The problem at this site is that it asks for several kinds of chemistry at once. One part is a strand whose backbone groups need hydrogen-bonding partners, with oily side chains close by. Next to it runs a helix that offers a mixed surface, and beyond that lies a patch of arginines carrying positive charge. A binder has to satisfy the backbone, cover the grease and put something compatible against the arginines, all with one small fold.

The target is an N-acetyltransferase domain-containing protein from Spongiactinospora, and the binder is a 77-residue minibinder. Every structure and every outcome on this page comes from a prediction model; none has been measured in a laboratory.

Target sequence: MQIQTARAFAAWIQPSPAAPADAEIVLGVETGPGTLTGVVFAGSPISWRHDDGHTAEITCLATDGTPDADTALLNAVWQAARGRGYRRLIADTRLIRPGGAASALHAAGFRHLPGRPSRGAVWEIRTAGGGR
Starting binder sequence: DLNVFAYINFGGNLVPVRGFEALAEDPEGYDEQFRRLRERFREMLEERGVSPERQERILAEFTTFFENLKEQLEAEQ

Backbone model:
């Protein structure tokens, strides 16, 4: 799958926000017969606030509602981010899918970051800090 | 059921990594599958006319990715 195909799929599923024109990591998920049912994009954080040199950010998550597609993509994108040497992966649910991603993020092992209500949309997953 | 596949950017080249989760399920075959994938990627770089010096840098990024992933899979055992 080329990035243009993944961007077209994402635009069909959720026209806004638009999928990035470029990404460090792009994953797709298909059914057994080969029907594309989801894509995820990740790379350097969009905001300097989160860019500590060890953090990746999910910048697009689009699925067609197929059961488990969100969780499969979230598990795989975290593995790919760890392969790139990232120690933390963040997702802002307002950025990727308002109101619809929290359950999948929780199931994939992300933790909701505590704080003010305006920051309550950010989730993270981390490597075990040097011990496990 | 569901099959995940990846395109990962190495030096401006999106590399298809099919069977990404299957590698995680077969640690004994991991090194052989990695060598085959790396050789296919090297051939692609050669076909694109990438200089030998740049090929070495890009393949080092590729190798580091799969070494990191292997270490993570082994730590989860």

In the starting design, the binder's first strand pairs with the target strand around Val26 to Glu30, and its last helix reaches the target's Gly83 and the arginines beside it. Each round below applies several edits together to the best design so far, so an outcome belongs to the set, not to any one edit.

The first round combines p.Phe5Ile, p.Gly11Asp, p.Gln33Tyr and p.Glu76Gln. Binder Phe5 sits in the first strand, pairs backbone to backbone with target Gly28 and lays its ring over Gly28 and Glu30. Glu76, in the last helix, forms a salt bridge with target Arg82. Gly11 and Gln33 have no steady contact. If this set is applied to the binder, binding is predicted to go down, so the starting design remains the best design so far. The model does not settle where the new side chains lie. One likely factor is that neutral glutamine cannot keep the charge pairing with Arg82.

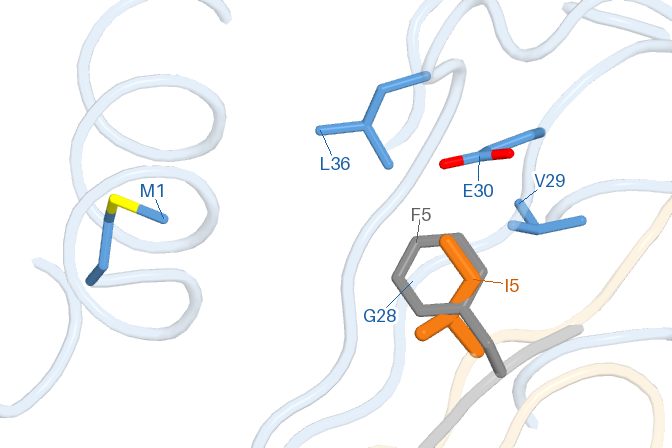
Close-up of p.Phe5Ile, with the old side chain gray, the new one orange and the target's Met1, Gly28, Val29, Glu30 and Leu36 blue. Throughout, dashed lines are the polar contacts of just the one model drawn; the text follows the consensus of the predictions, so the two can differ.

The next round pairs p.Asp1His with p.Gln72Tyr. Binder Asp1, in the loop before the first strand, bonds through its backbone to the backbone of target Gly32. Gln72, in the last helix, rests against target Arg82. In the p.Asp1His, p.Gln72Tyr variant, recognition of the target is predicted to be poorer, and neither edit is kept. The new contacts are not resolved, so nothing here shows which edit does the harm.

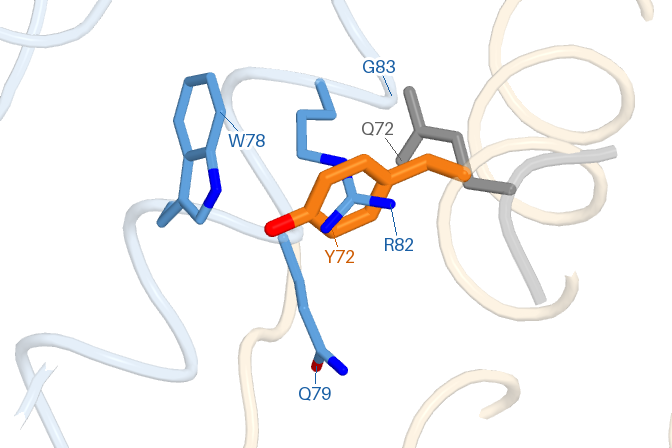
Close-up of p.Gln72Tyr, laid onto the earlier design's pose, near the target's Trp78, Gln79, Arg82 and Gly83.

This round brings p.Leu2His, p.Phe10Tyr, p.Asn68Leu and p.Gln72Glu. Binder Leu2 covers target Val29, Thr31 and Asp68, while Phe10 only grazes Arg84. Asn68 hydrogen-bonds through its side chain to the backbone of Gly83, and Gln72 lies on Arg82. Flagging this set: probably looser than the best design so far, by the model's prediction, and it is dropped. No reliable placement emerges for the new residues. A plausible contributor is leucine at position 68, which has no polar group to replace the bond to Gly83.

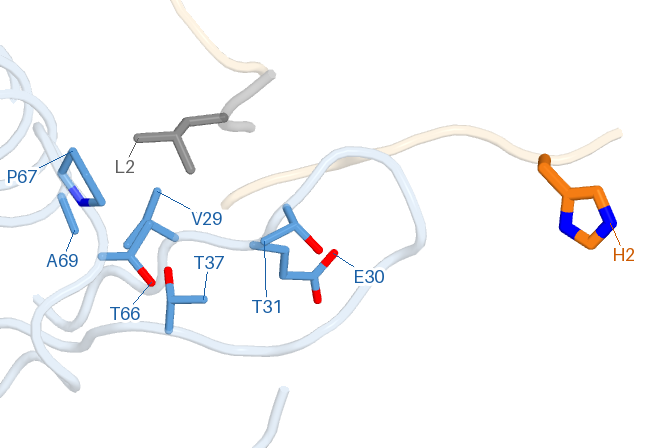
Close-up of p.Leu2His, laid onto the earlier design's pose, near the target's Val29, Glu30, Thr31, Thr37, Thr66, Pro67 and Ala69.

Two strand edits come next, p.Phe5Tyr and p.Ile8Leu. Binder Phe5 is still the residue paired with target Gly28 and resting on Glu30; Ile8 makes only slight contact with target Glu24 and Arg84. Affinity for the target after p.Phe5Tyr and p.Ile8Leu: predicted to be reduced. The best design so far is unchanged. The new contacts are uncertain, but the hydroxyl that tyrosine adds may be awkward where a plain ring sat before.

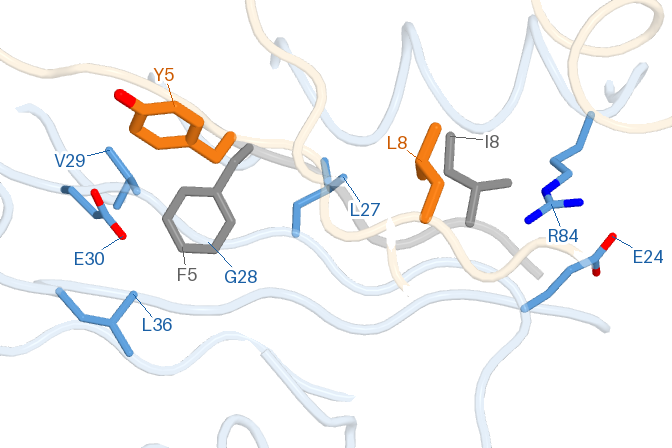
Close-up of p.Phe5Tyr and p.Ile8Leu near the target's Glu24, Leu27, Gly28, Val29, Glu30, Leu36 and Arg84.

Here the edits are p.Asn3Lys and p.Gln72Asn. Binder Asn3, in the first strand, pairs backbone to backbone with target Glu30, and Gln72 lies against Arg82. If both are applied to the binder, binding is predicted to stay about flat, and the design is not carried forward. Lys3 keeps the backbone pairing and Asn72 still touches Arg82. Phe5 and Ile8 also gain contact with target Val29 and Ile25. The likely reason for the small effect is that both edits swap one polar side chain for another and leave the original contacts in place.

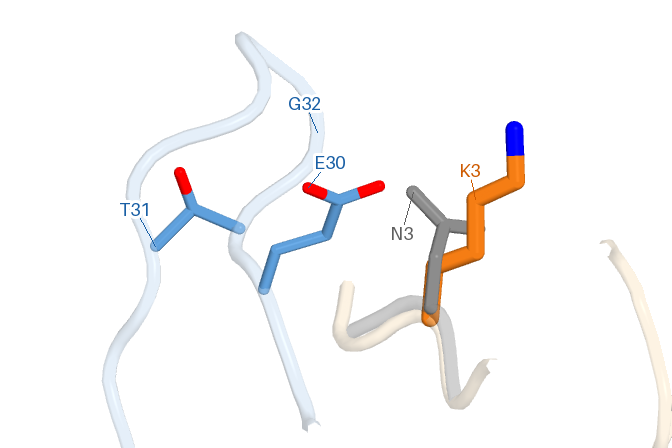
Close-up of p.Asn3Lys near the target's Glu30, Thr31 and Gly32.

The following round joins p.Leu2Met to p.Asn68Asp. Binder Leu2 covers Val29, Thr31 and Asp68 of the target; Asn68 holds the backbone of Gly83 through its side chain. In the p.Leu2Met, p.Asn68Asp variant, recognition of the target is predicted to be poorer, and the best design so far stands. The model gives no dependable contacts for either new residue. Methionine is as oily as leucine but more flexible, which may make it a less settled cover.

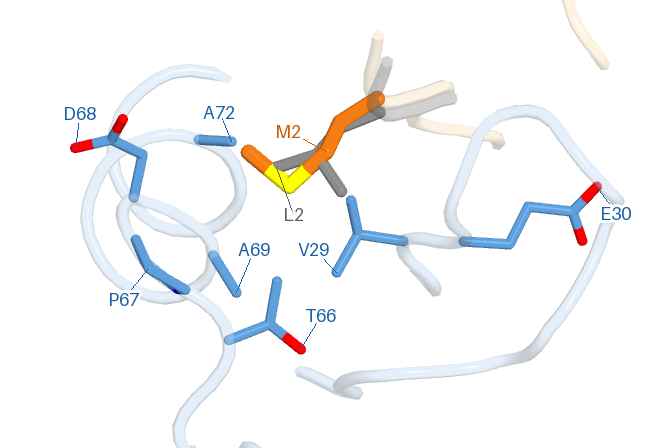
Close-up of p.Leu2Met near the target's Val29, Glu30, Thr66, Pro67, Asp68, Ala69 and Ala72.

Lysine returns at position 3, now with a change in the last helix: p.Asn3Lys and p.Phe65Asp. Binder Asn3 has its backbone pairing with target Glu30, and the ring of Phe65 covers target Ala80, Gly83 and Arg84. Flagging p.Asn3Lys with p.Phe65Asp: probably looser than the best design so far, as predicted, so both are left out. The new contacts are unresolved. Aspartate is small and charged, so it probably cannot replace the greasy cover that phenylalanine gives.

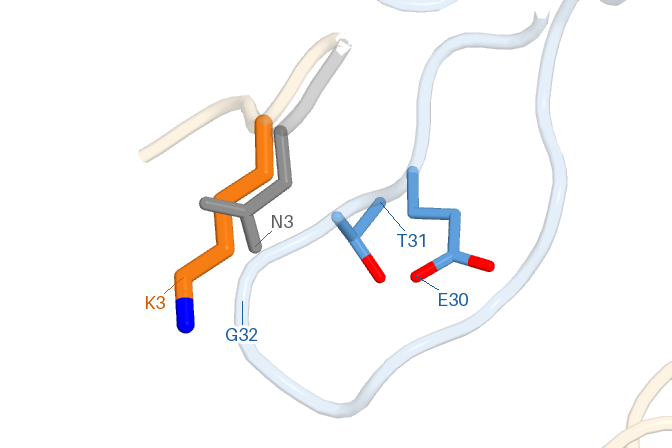
Close-up of p.Asn3Lys, in the round with p.Phe65Asp, near the target's Glu30, Thr31 and Gly32.

Now the edits are p.Asn9Phe and p.Phe20Gln. Binder Asn9, at the far end of the first strand, uses its backbone to bond with target Glu24 and Arg84 and also touches Glu24. Phe20, in the first helix, lies on target Gln79. Affinity for the target after p.Asn9Phe and p.Phe20Gln: predicted to be reduced, with no change to the best design so far. The poses of the new side chains are unclear. The pair puts an oily ring in a polar, charged spot and removes one from the helix, and either could plausibly contribute to the predicted loss.

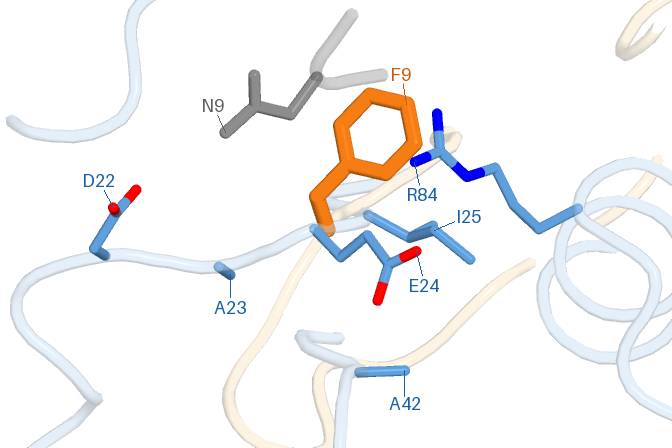
Close-up of p.Asn9Phe, laid onto the earlier design's pose, near the target's Asp22, Ala23, Glu24, Ile25, Ala42 and Arg84.

Position 9 changes again in p.Asn9Trp, together with p.Leu69Asn. Binder Asn9 has the same backbone bonds to target Glu24 and Arg84, and Leu69, in the last helix, lightly meets target Gln79 and Gly83. If these edits are applied to the binder, binding is predicted to go down, and neither is adopted. Again the model cannot place the new residues with confidence. A bulky tryptophan beside charged Glu24 and Arg84 is a likely poor match.

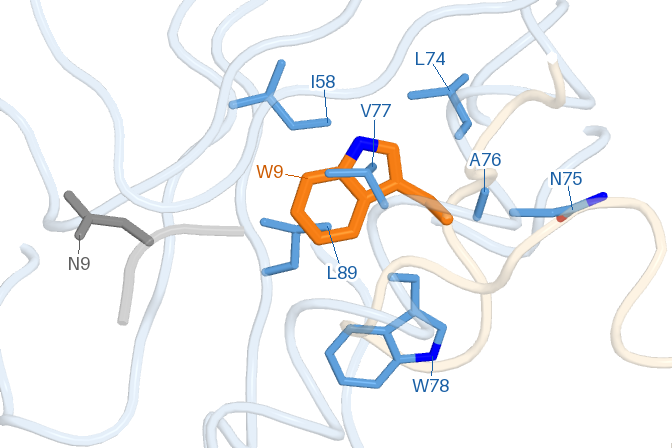
Close-up of p.Asn9Trp, laid onto the earlier design's pose, with the target's Ile58, Leu74, Asn75, Ala76, Val77, Trp78 and Leu89 drawn.

This round sets p.Leu14Tyr beside p.Gln72Tyr. Binder Leu14, in the second strand, sits on target Ile3, and Gln72 rests on Arg82. In the p.Leu14Tyr, p.Gln72Tyr variant, recognition of the target is predicted to be better, and both edits are carried forward. Tyr14 keeps Ile3 and adds a side-chain hydrogen bond to the backbone of target Ala23; Tyr72 touches Gln79 as well as Arg82. Phe5 and Ile8 also gain Val29 and Ile25. Tyrosine probably suits these spots because it offers both an oily ring and a polar group.

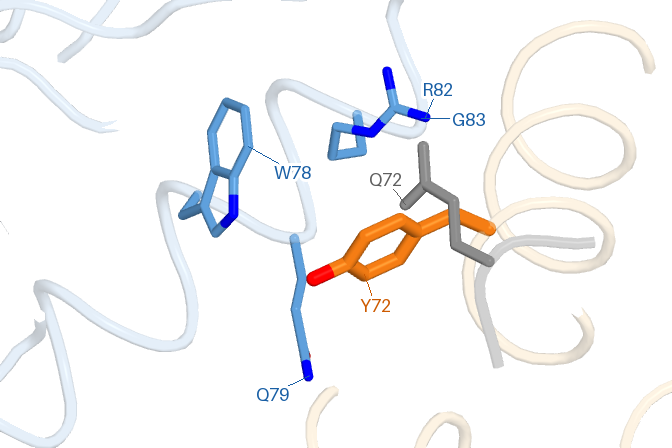
Close-up of p.Gln72Tyr near the target's Trp78, Gln79, Arg82 and Gly83.

Working from that new design, the next set is p.Phe5Leu, p.Tyr14Arg, p.Arg18Thr and p.Asn68Gly. Binder Phe5 now covers target Met1, Gly28, Val29, Glu30 and Leu36, besides its backbone pairing with Gly28. Tyr14 holds Ile3 and Ala23, Arg18 forms a salt bridge with Glu30, and Asn68 bonds to the backbone of Gly83. Flagging this set: probably much looser than the best design so far, on the model's prediction, and all of it is discarded. The new contacts are unresolved. Threonine cannot keep the charge pairing with Glu30, and glycine has no side chain to reach Gly83, so several losses probably add up.

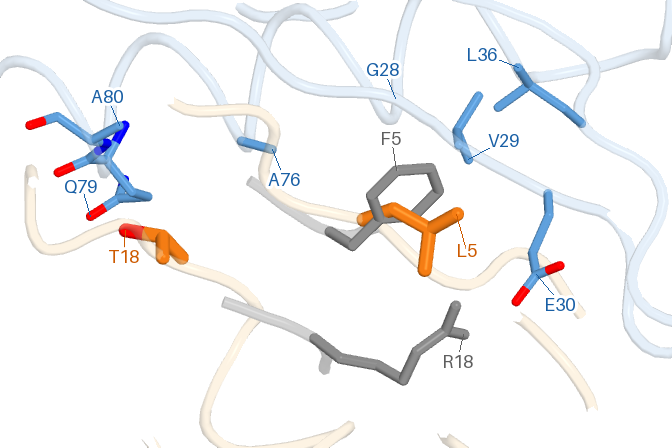
Close-up of p.Phe5Leu and p.Arg18Thr near the target's Gly28, Val29, Glu30, Leu36, Ala76, Gln79 and Ala80.

The next set is p.Asn3Arg, p.Phe5Ile, p.Ile8Leu and p.Ala24Val. Binder Asn3 pairs with the backbone of target Glu30, Phe5 has the broad cover just described, Ile8 touches Ile25, and Ala24, in the first helix, has no steady contact. Affinity for the target after these edits: predicted to be greatly improved, and all of them are carried forward. Arg3 and Ile5 keep their backbone pairings, but Ile5 touches only Glu30 besides. Leu8 grazes Arg84, Val24 reaches Gln79, and Tyr7 gains Leu27 while losing its bond to Met1. Val4 gives up Val29 and Ala72. The contacts do not account for so large a gain; arginine's positive charge near Glu30 may be part of it.

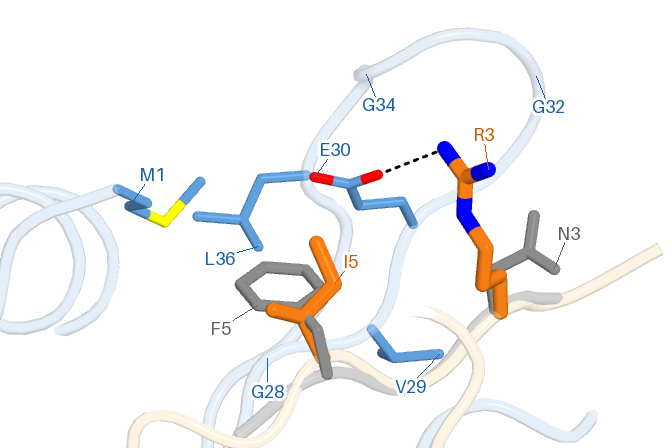
Close-up of p.Phe5Ile and p.Asn3Arg near the target's Met1, Gly28, Val29, Glu30, Gly32, Gly34 and Leu36.

Two oily swaps follow, p.Leu2Phe and p.Leu69Ile. Binder Leu2 covers target Val29, Thr31, Asp68 and Ala69, and Leu69 lies on Gln79. If they are applied to the binder, binding is predicted to go down sharply, so the best design so far is kept. Phe2 trades Thr31 for Thr66, and Ile69 shifts from Gln79 to Gly83. These are modest changes for such a large drop. Phenylalanine's greater bulk may fit poorly here.

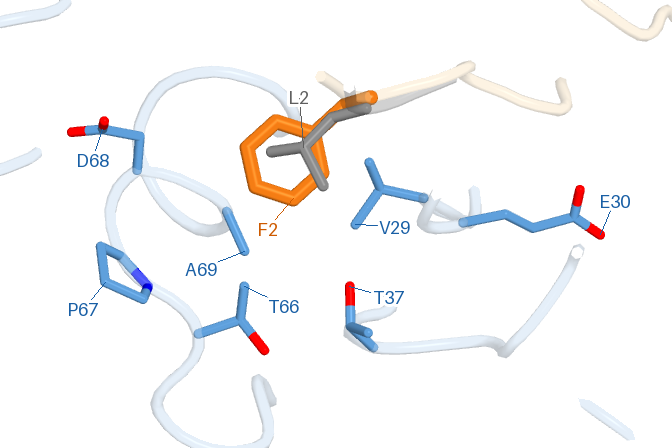
Close-up of p.Leu2Phe, in the round with p.Leu69Ile, near the target's Val29, Glu30, Thr37, Thr66, Pro67, Asp68 and Ala69.

The same edit at position 2 now comes with a different partner: p.Leu2Phe and p.Tyr72Met. Binder Leu2 has the contacts just given, and Tyr72 hydrogen-bonds to target Trp78 and rests on Arg82. In the p.Leu2Phe, p.Tyr72Met variant, recognition of the target is predicted to be much poorer, and neither edit is kept. Phe2 holds all of the old contacts and adds Thr66 and Ala72, while Met72 keeps only Arg82. Elsewhere, Leu69 meets Gly83 and Glu76 pairs with Arg82. The added contacts do not explain the fall, though methionine cannot supply the lost hydrogen bond to Trp78.

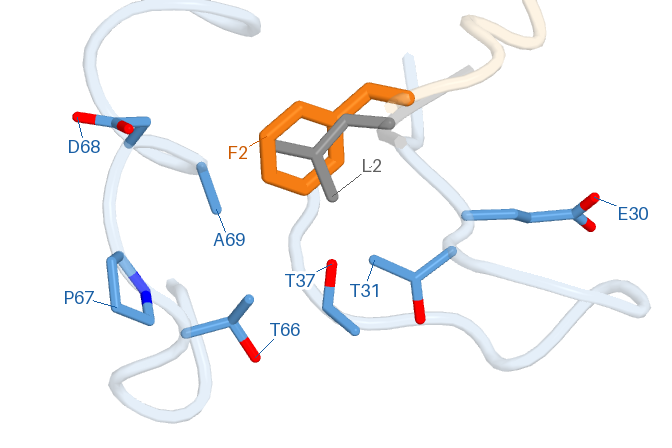
Close-up of p.Leu2Phe, in the round with p.Tyr72Met, near the target's Glu30, Thr31, Thr37, Thr66, Pro67, Asp68 and Ala69.

Here p.Arg3Asp is combined with p.Asn9Glu. Binder Arg3 pairs through its backbone with target Glu30, and Asn9 bonds through its backbone to Arg84. Flagging p.Arg3Asp with p.Asn9Glu: probably looser than the best design so far, by prediction, and both are rejected. The backbone bonds survive at both positions, so the difference probably lies in the side chains. Aspartate puts a negative charge near the negative Glu30, a likely source of repulsion.

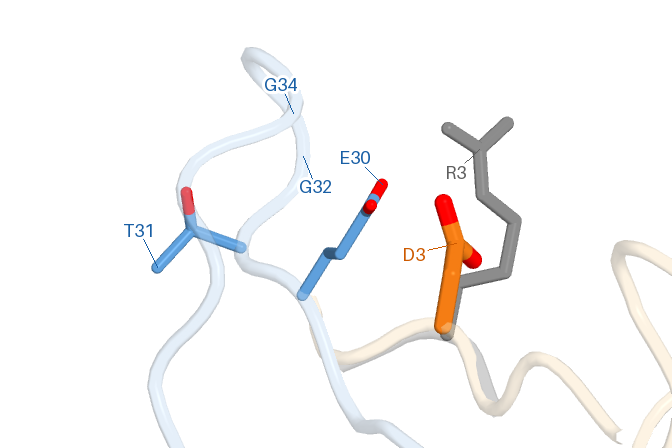
Close-up of p.Arg3Asp near the target's Glu30, Thr31, Gly32 and Gly34.

Position 3 turns aromatic in p.Arg3Phe, alongside p.Asn9Asp. The old contacts are the same backbone bonds, from binder Arg3 to target Glu30 and from Asn9 to Arg84. Affinity for the target after p.Arg3Phe and p.Asn9Asp: predicted to be greatly reduced, leaving the best design so far in place. Both backbone bonds persist, and Phe3 even gains Gly32. The contacts do not explain the size of the loss, though an uncharged ring does give up arginine's attraction to Glu30.

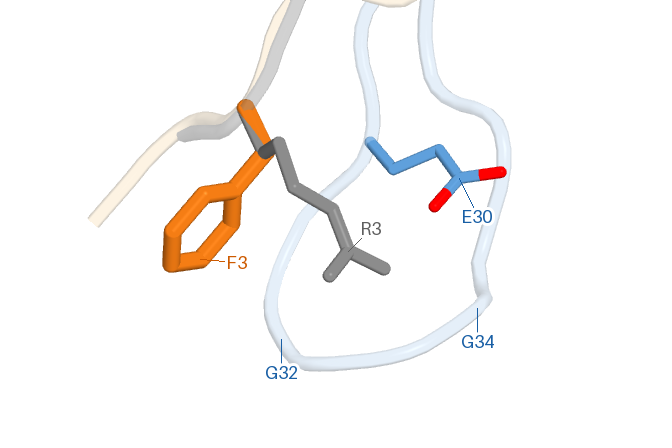
Close-up of p.Arg3Phe near the target's Glu30, Gly32 and Gly34.

A wider set follows: p.Arg3Leu, p.Asn9Asp, p.Phe10Gln and p.Phe65Asn. Binder Arg3 and Asn9 have the backbone bonds described above, Phe10 grazes target Arg84, and Phe65 covers Ala80, Gly83 and Arg84. If this set is applied to the binder, binding is predicted to go down by a wide margin, and none of it is kept. The new contacts cannot be read with confidence. Asparagine is smaller and more polar than phenylalanine, so the cover at position 65 probably suffers.

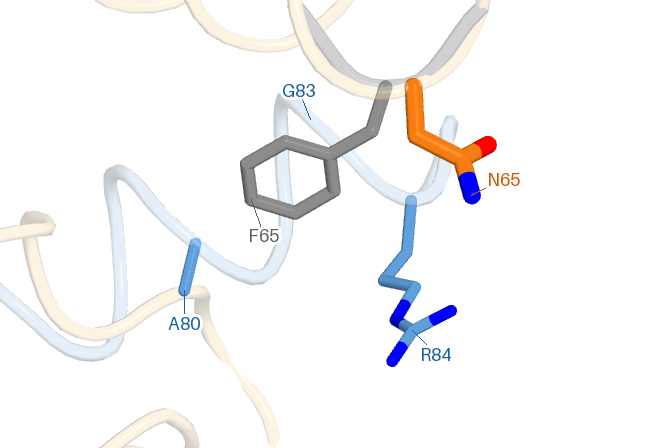
Close-up of p.Phe65Asn, laid onto the earlier design's pose, near the target's Ala80, Gly83 and Arg84.

The last helix takes both edits in the next round, p.Thr64Glu and p.Tyr72Phe. Binder Thr64 only brushes target Gly83; Tyr72 hydrogen-bonds to Trp78 and lies on Arg82. In the p.Thr64Glu, p.Tyr72Phe variant, recognition of the target is predicted to be better, and both edits are carried forward. Glu64 still only brushes Gly83. Phe72 loses the hydrogen bond but now lies against Trp78 as well as Arg82. Contact between two aromatic side chains probably makes up for the missing hydroxyl.

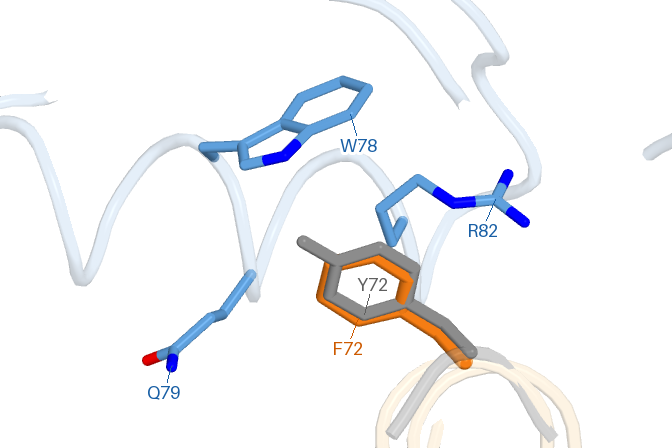
Close-up of p.Tyr72Phe near the target's Trp78, Gln79 and Arg82.

Another round applies p.Ile5Tyr, p.Tyr7Val, p.Glu71Asp and p.Leu73Ala. Binder Ile5 pairs with the backbone of target Gly28 and touches Glu30. Tyr7 pairs with the backbone of Val26 and covers Gln2, Val26 and Leu27. Leu73 grazes Gln79, and Glu71 has no steady contact. Flagging this set: probably far looser than the best design so far, as modelled, and it is not adopted. The backbone pairings remain, but Tyr5 and Val7 both move their side-chain contact to Met1. Ala73 touches nothing steadily, Leu69 gains Gly83, and Phe72 loses Trp78. Valine is much smaller than tyrosine, so it probably covers less of the target.

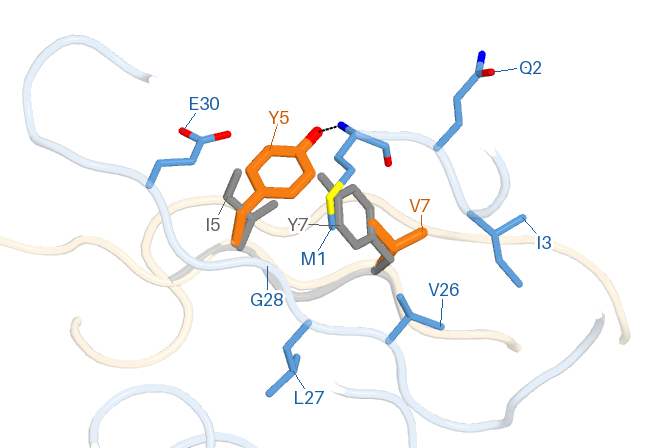
Close-up of p.Ile5Tyr and p.Tyr7Val near the target's Met1, Gln2, Ile3, Val26, Leu27, Gly28 and Glu30.

The overall best is therefore the design carrying p.Asn3Arg, p.Phe5Ile, p.Ile8Leu, p.Leu14Tyr, p.Ala24Val, p.Thr64Glu and p.Gln72Phe. It is predicted to bind far better than the starting design, and its modelled interface is confident.

Final binder sequence: DLRVIAYLNFGGNYVPVRGFEALVEDPEGYDEQFRRLRERFREMLEERGVSPERQERILAEFTEFFENLKEFLEAEQ

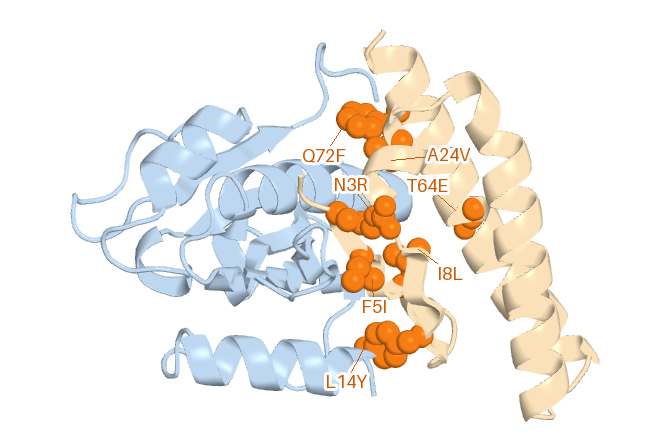
The whole final complex, with the target pale blue, the binder pale orange and the side chains that differ from the start shown as orange spheres.

What the predictions favor for this target is a first strand that keeps its backbone pairing from Gly32 down to Val26, framed by well-chosen side chains. Position 2 favors leucine over Val29 and Asp68; histidine, methionine and phenylalanine all appear in losing sets. Position 3 favors arginine near Glu30. Lysine is neutral in one set and part of a loss in another, while aspartate, phenylalanine and leucine appear only in losses. Position 5 is less clear: isoleucine belongs to one losing set and to the large gain, whereas tyrosine and leucine only accompany losses. Tyr7 is worth keeping for its cover of Gln2 and Leu27. Position 9 favors asparagine, since aromatic and acidic replacements alike come with losses.

On the helices and second strand, the predictions favor tyrosine at 14, valine at 24, and phenylalanine at 20 and 65 as oily cover. Asn68 is best left to hold the backbone of Gly83, and Leu69 to lie on Gln79. Position 72 favors an aromatic residue against Trp78 and Arg82, although tyrosine there also appears in one losing set. What to avoid is acid near Glu30, polar or small residues in place of the oily cover, and the assumption that a design with more contacts will also be predicted to bind more tightly. Because edits always arrive together, each of these preferences is a lead to test alone, not a settled rule.